# Redesigning a minibinder for MORN repeat-containing protein 4

The target is MORN repeat-containing protein 4 from Elysia.

Target sequence, possibly a single domain: MFAPLADLFEITFIPLYEGNFAQGQFQGYGIFYRQDGMRYEGEFKAGSMHGLGIVSFADGSHGLPRNEGYFEKDRLVRREKCSRTIQRARDTARTARDQCS

Starting binder sequence: QKNLIEVPFQFNGKKYELKIDKNGKLYDSKSKKIKDKSYIVEDGGKTLEITAKFDKDKKPILLIKQFDDGKARAFILTLKKKKQ

Co-folded model of the target and the binder:
């Protein structure tokens, strides 16, 4: 519902976060976007990447070895497949995008 | 006296105007300086937070955060004058 009235400006939208939040912090499921093109899709706790998720880099890769698994305080600590959590993060981000637009 | 970038916008069907100087300071529609780091609008349980920042080329950008009922969306809005 934010709509710049920009007849005089060329406007570029660059996402940073779409998902759940509580108590002023990223929480639950979401997608975080970093300005270098990295993104994380998964679970958050207390504003940090925490729980199951996957990292993608600007080139669309997930790194070698693949950065999918369990995160604590923004660090991958154990690799495992978590396709269901990734899909939930994507669905939650889509809902946040639609609800907050 | 000041060269302010004017940013008119709508939020929840209401019109607002934010102004930004070249140093990233924010001003309201009456050109009064906003002392906080962010301009905040609350309407009907929805919150809009706008913060002025600079990109790597020292050009002003806006960090926009929207909060509504347990969901958040944050994004960057770049402001580039259209060519003549």
């Amino acid at each position: 519902m934010f709509a710049p009235l920009a007849d005089l400006f060329e406007i570029t939208f660059i996402p940073l976060y779409e998902g759940n939040f509580a108590q002023g912090q990223f929480q639950g499921y979401g997608i975080f976007y970093r300005q270098d093109g990295m993104r994380y899709e998964g679970e958050f706790k207390a504003g940090s990447m925490h729980g199951l998720g996957i990292v993608s880099f600007a080139d669309g890769s997930h790194g070698l070895p693949r950065n999918e698994g369990y995160f604590e305080k923004d660090r991958l600590v154990r690799r495992e497949k978590c396709s269901r959590t990734i899909q939930r993060a994507r669905d939650t981000a889509r809902t946040a995008r639609d609800q907050c637009s | 006296q000041k060269n302010l970038i004017e940013v008119p916008f709508q939020f929840n069907g209401k019109k607002y105007e934010l102004k930004i100087d070249k140093n990233g300071k924010l001003y309201d529609s009456k050109s009064k300086k906003i002392k906080d780091k962010s301009y905040i609008v609350e309407d009907g349980g929805k919150t809009l937070e706008i913060t002025a920042k600079f990109d790597k080329d020292k050009k002003p950008i806006l960090l926009i955060k929207q909060f509504d009922d347990g969901k958040a969306r944050a994004f960057i809005l770049t402001l580039k004058k259209k060519k003549q």

Nothing here is measured; all structures and outcomes are computed predictions.

## 1. Phenylalanine 11 to lysine

Binder Phe11, on the first strand, rests against target Phe2. With lysine there, the predicted complex is about as tight as before, so the starting design stays. Lys11 finds no lasting partner, and several nearby contacts disappear while binder Arg73 gains a hydrogen bond to target Ser101. The ring appears dispensable.

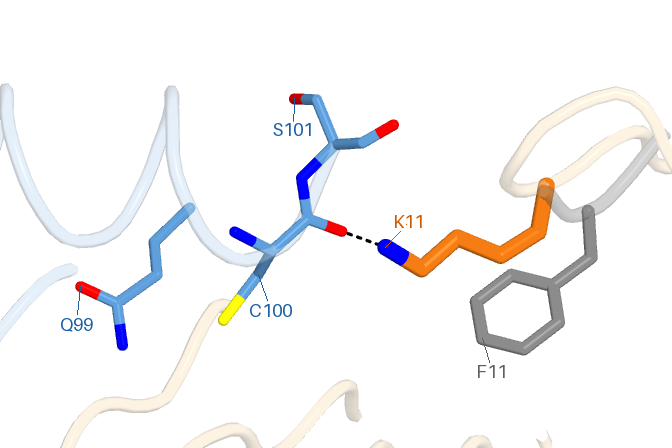
Phenylalanine 11 (gray) to lysine (orange), with target Gln99, Cys100 and Ser101 (blue) and the old binder overlaid on the new pose. Each close-up shows one of several predicted models, with close polar atoms joined by dashes; only those that persist from model to model count as bonds in the text.

## 2. Phenylalanines 11 and 67 to tyrosine

Binder Phe11 touches target Phe2, while Phe67, on the sixth strand, meets target Phe21. Between this candidate and the starting design, neither is predicted to bind better, and nothing is kept. Tyr11 now lies against target Cys100 and Tyr67 stays on Phe21, with no evident benefit from the added hydroxyls.

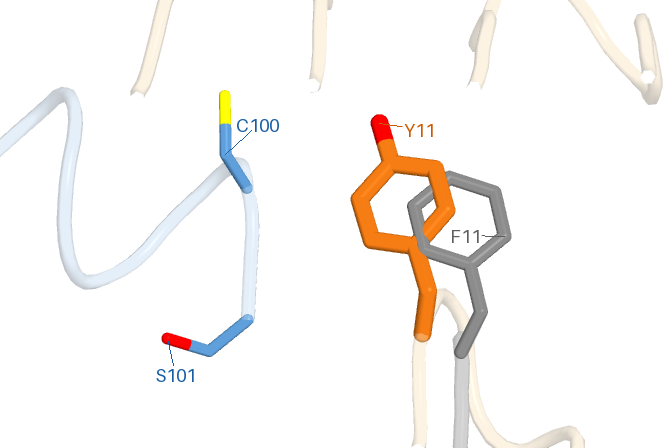
Phenylalanine 11 to tyrosine near target Cys100 and Ser101, with the old binder overlaid on the new pose.

## 3. Proline 8 to phenylalanine, isoleucine 64 to aspartate

Binder Pro8 touches target Leu5 and shares a backbone hydrogen bond with it; Ile64, on the sixth strand, contacts target Phe2. Predicted affinity falls sharply, and the pair is dropped. The candidate cannot be placed reliably on the target. A charge at hydrophobic position 64 may be costly, though the bulky ring could also contribute.

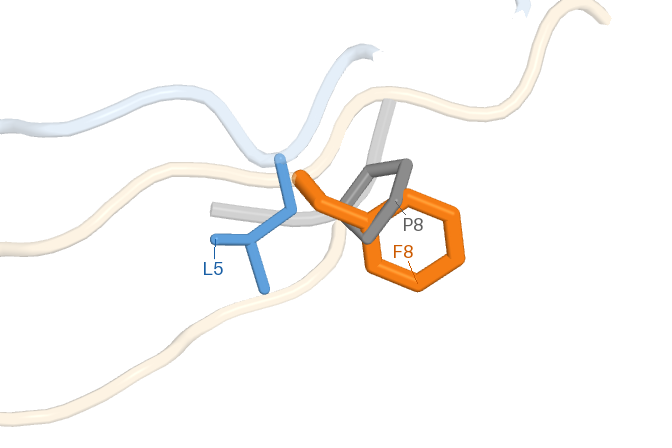
Proline 8 to phenylalanine near target Leu5, with the candidate overlaid on the earlier pose.

## 4. Aspartate 69 to leucine, arginine 73 to aspartate

Binder Asp69, in a loop, grazes target Gln99. Arg73, on the binder's seventh strand, forms a salt bridge with target Glu18 and touches Arg97 and Cys100. The predicted complex is far looser, so both replacements are discarded. No dependable binding arrangement emerges. Aspartate probably repels Glu18, but its effect cannot be separated from the leucine's.

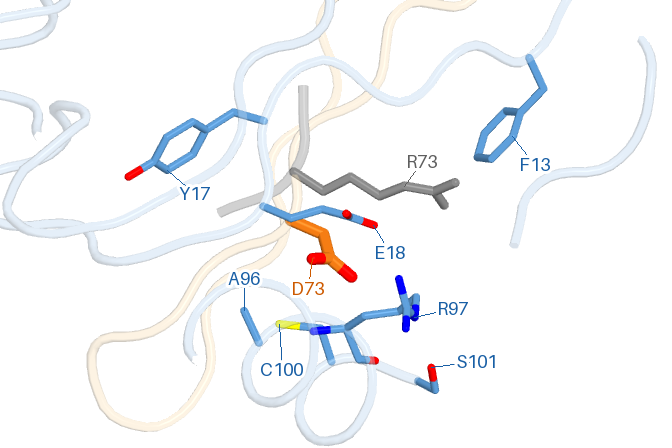
Arginine 73 to aspartate, with target residues including Glu18, Arg97 and Cys100.

## 5. Arginine 73 to glutamate, lysine 82 to histidine

Binder Arg73, the partner of target Glu18, changes alongside Lys82, a loop residue lying against target Asp7, Leu8 and Phe9. Of the two designs, the starting one is predicted to bind far better, and it stays. The candidate's placement is uncertain. Both acidic replacements at position 73 point toward charge repulsion, although neither comes alone.

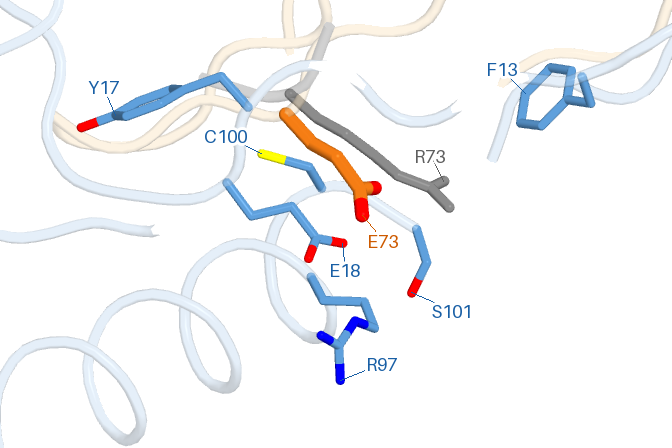
Arginine 73 to glutamate, with target residues including Phe13, Glu18 and Arg97.

## 6. Isoleucine 5 to leucine, lysine 80 to glutamine

Binder Ile5 touches target Phe9, and Lys80 pairs its backbone with target Glu10. Predicted affinity is essentially flat, and neither replacement is kept. Leu5 meets target Leu5, Ala6 and Ile11, amid nearby gains and losses that may cancel. Gln80 retains the backbone bond, which needs no lysine side chain.

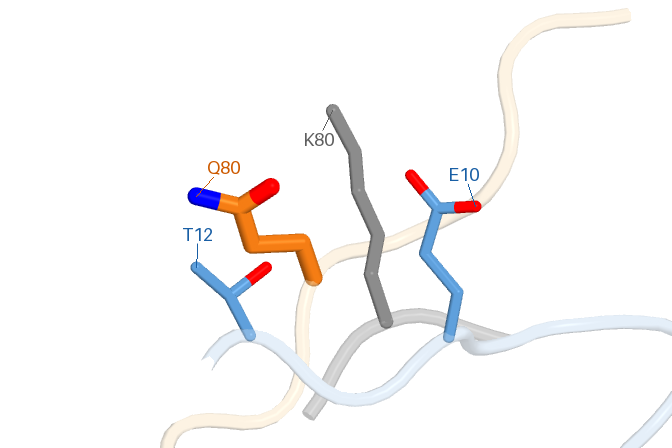
Lysine 80 to glutamine beside target Glu10 and Thr12.

## 7. Leucine 48 to phenylalanine

Binder Leu48, on the fifth strand, sits against target Phe2. The complex bearing phenylalanine is predicted to be far looser, so leucine stays. No trustworthy structure shows the new contacts. The larger ring may not fit a space suited to leucine, either at the interface or within the binder.

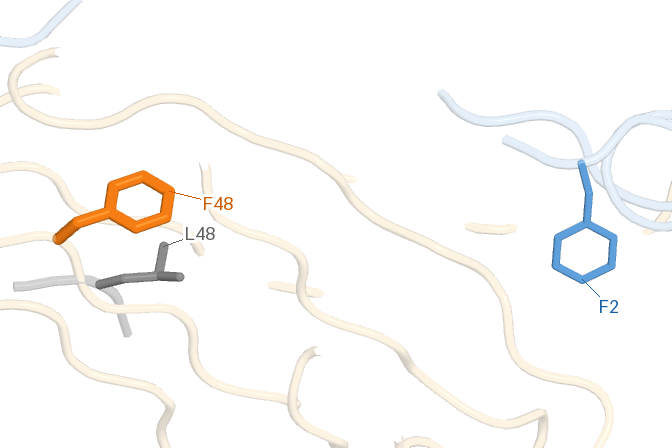
Leucine 48 to phenylalanine beside target Phe2.

## 8. Lysine 82 to leucine

Binder Lys82 contacts target Asp7 through Phe9, with a backbone hydrogen bond to Leu8. Neither the candidate nor the starting design is the better predicted binder, so lysine remains. Leu82 preserves that bond and touches target Leu8, Phe9 and Glu10, suggesting that positive charge is optional here.

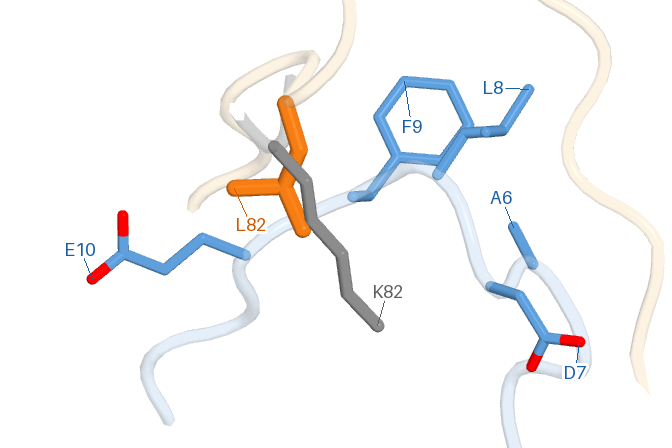
Lysine 82 to leucine beside target Ala6 through Glu10.

## 9. Threonine 78 to valine

Binder Thr78, on the seventh strand, pairs its backbone with target Thr12. Predicted affinity rises, making this candidate the best design so far. Val78 keeps the pairing, and neighboring Leu79 gains contact with target Phe9. Valine swaps threonine's hydroxyl for a methyl while retaining the branched shape that favors strands, which may help this stretch settle against the target.

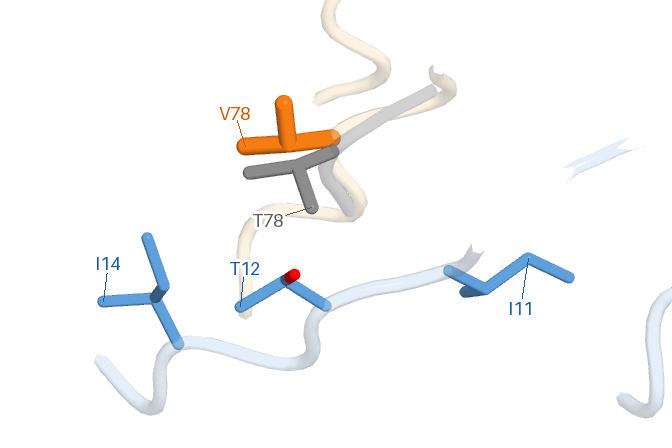
Threonine 78 to valine beside target Ile11, Thr12 and Ile14.

## 10. Glutamate 6 to valine

Binder Glu6, on the first strand, only brushes target Phe9. The predicted complex is about as tight as with the best design so far, and the replacement is dropped. Val6 merely skims target Leu8 and Phe9, probably too lightly for its hydrophobic surface to matter.

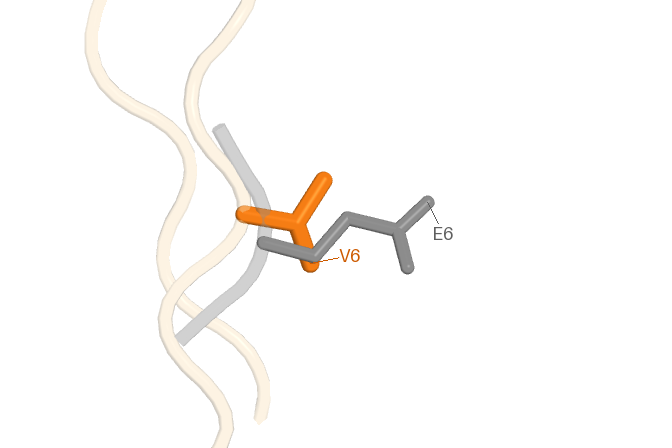
Glutamate 6 to valine, with no target residue close enough to draw.

## 11. Phenylalanine 67 to tyrosine

Binder Phe67, which leans on target Phe21, now changes alone. Neither this candidate nor the best design so far is predicted to bind better, so phenylalanine stays. Tyr67 keeps the contact, as in candidate 2, and either aromatic ring seems adequate.

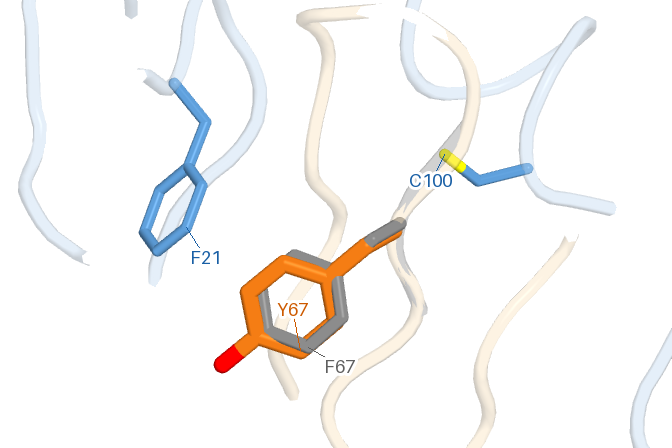
Phenylalanine 67 to tyrosine beside target Phe21 and Cys100.

## 12. Alanine 72 to isoleucine

Binder Ala72, on the seventh strand, pairs its backbone with target Gly19 and touches Phe21. Expected affinity holds level, and alanine is retained. Ile72 keeps both interactions and reaches target Tyr17, but the binder's first strand loses backbone bonds to target Ala3 and Leu5. These changes may offset each other.

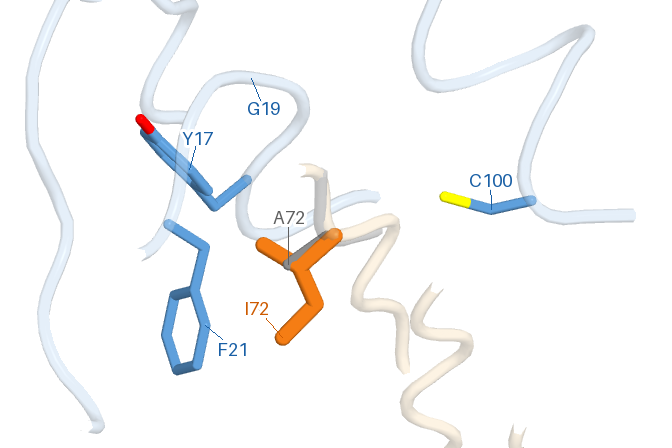
Alanine 72 to isoleucine among target Tyr17, Gly19, Phe21 and Cys100.

## 13. Leucine 48 to isoleucine

Binder Leu48, against target Phe2, becomes its isomer. The modelled complex is far looser, and the replacement is discarded. Ile48 holds no steady target contact, and binder Pro8 and Phe9 lose their hold on target Leu5 and Phe2, respectively. Since phenylalanine also fares badly, this position appears to need leucine's shape as well as its hydrophobicity.

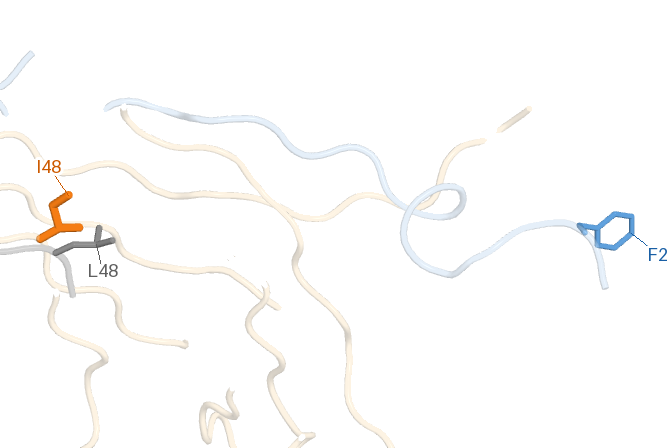
Leucine 48 to isoleucine beside target Phe2.

## 14. Proline 8 to serine, glutamine 10 to proline

On the binder's first strand, Pro8 and Gln10 form backbone hydrogen bonds with target Leu5 and Ala3, respectively. Predicted affinity goes up, and both replacements join Val78 in the best design so far.

Ser8 has no lasting target contact, and Pro10 grazes target Ser101. Contacts with target Met1 and Phe2 are lost, while binder Asn3 and Ile5 gain contact with target Leu5, and Ile5 also with Ile11. Proline lacks a backbone amide hydrogen, so moving it may favor a different arrangement of the target's N-terminal segment. Neither replacement can be credited alone.

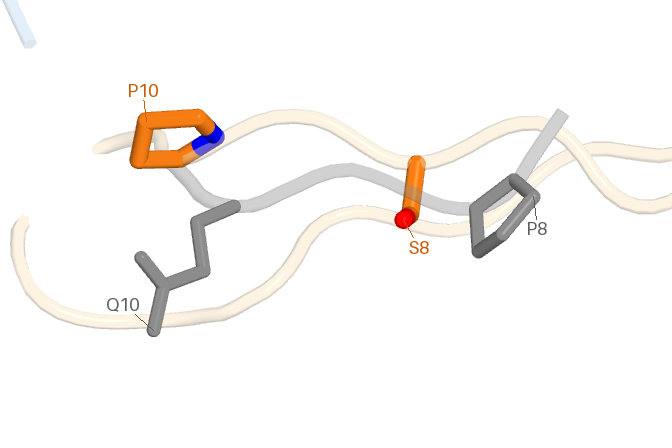
Proline 8 to serine and glutamine 10 to proline, with the old binder overlaid on the new pose and no target residue close enough to draw.

## 15. Glutamine 66 to methionine

Binder Gln66, on the sixth strand, rests against target Cys100. Of the two, the best design so far is the better predicted binder, so glutamine stays. Met66 still touches Cys100, but binder Asp68 loses that contact as Arg73 gains it, and contacts with target Leu5 and Ile11 disappear. The polar amide may help organize this region.

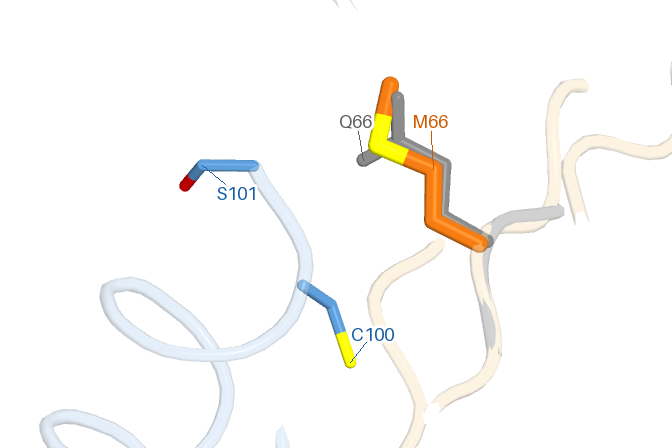
Glutamine 66 to methionine beside target Cys100 and Ser101.

## 16. Glycine 13 to serine, leucine 79 to glutamate

Binder Gly13, in a loop, brushes target Ser101, while Leu79 lies against target Phe9 and Ile11. The predicted complex is looser, and neither replacement is kept. Ser13 remains marginal, Glu79 retains only Phe9, and binder Asn3 and Ile5 lose contacts. A carboxylate probably suits this hydrophobic patch poorly, though losing glycine's flexibility could also matter.

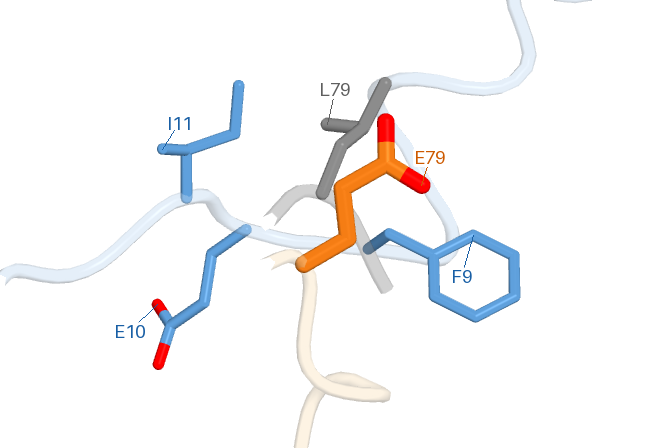
Leucine 79 to glutamate beside target Phe9, Glu10 and Ile11.

## 17. Proline 10 to serine, leucine 77 to tyrosine

Binder Pro10 skims target Ser101, and Leu77 nestles against target Ile11 and Phe13. The better predicted binder, by a wide margin, is the best design so far, which stands. Ser10 has no steady partner, Tyr77 keeps leucine's partners, and binder Lys22 loses target Leu5. These modest contact changes do not explain so large a drop.

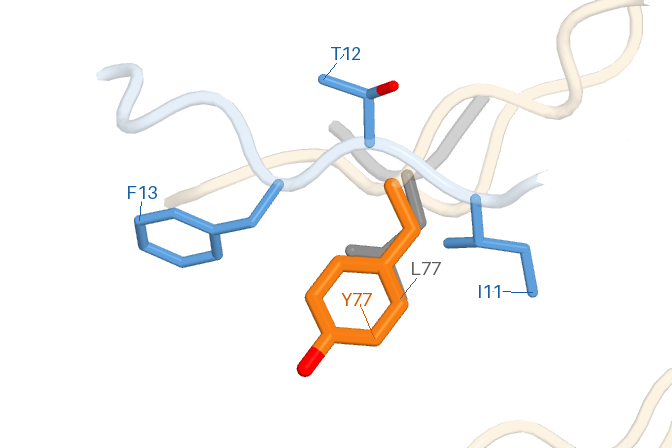
Leucine 77 to tyrosine beside target Ile11, Thr12 and Phe13.

## 18. Isoleucine 76 to asparagine

Binder Ile76, on the seventh strand, pairs its backbone with target Ile14 and touches Leu16. Predicted affinity improves, and the replacement is kept. Asn76 preserves both interactions, while binder Val78 gains contact with target Ile14. A small repacking may help, but the contacts do not clearly explain the preference for asparagine.

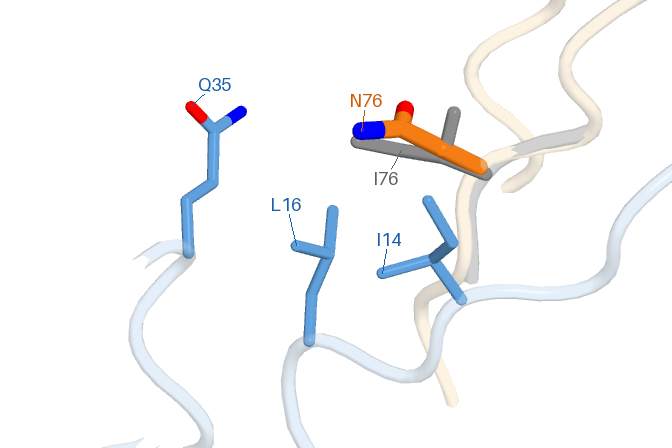
Isoleucine 76 to asparagine beside target Ile14, Leu16 and Gln35.

## What the predictions favor

The overall best is candidate 18, which carries Ser8, Pro10, Asn76 and Val78 and is predicted to bind far better than the starting design.

Final sequence: QKNLIEVSFPFNGKKYELKIDKNGKLYDSKSKKIKDKSYIVEDGGKTLEITAKFDKDKKPILLIKQFDDGKARAFNLVLKKKKQ

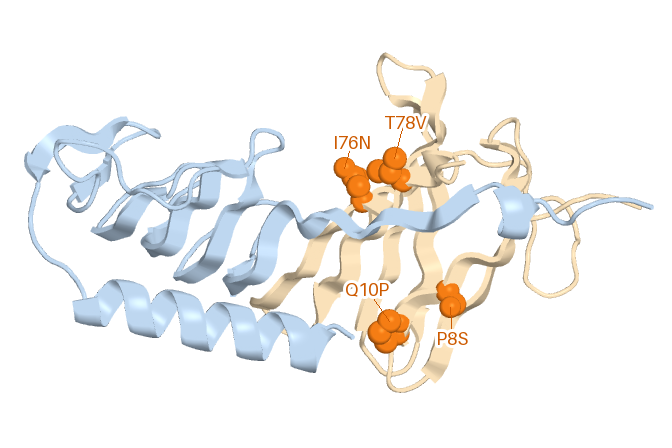
The final complex, with the target pale blue, the binder pale orange and side chains that differ from the start as orange spheres.

The predictions favor a long binder stretch, positions 70 to 82, pairing its backbone with the target from Phe21 back to Leu8. Along it, hydrophobic Phe75, Leu77 and Leu79 cover target Phe9, Ile11 and Phe13, and Arg73 supplies a positive charge opposite target Glu18. Valine is preferred to threonine at 78, and asparagine to isoleucine at 76.

Elsewhere on the binder, they favor an aromatic ring at 67 against target Phe21, glutamine at 66 beside target Cys100, and Ser8 together with Pro10. Positions 5, 6, 11, 72, 80 and 82 tolerate the replacements tried.

They argue against phenylalanine or isoleucine at binder position 48, although Leu48 is not among the final interface contacts, and against methionine at 66. With less certainty, because these replacements come in pairs, they also disfavor large rings at 8 and 77 and acidic side chains at 64, 73 and 79.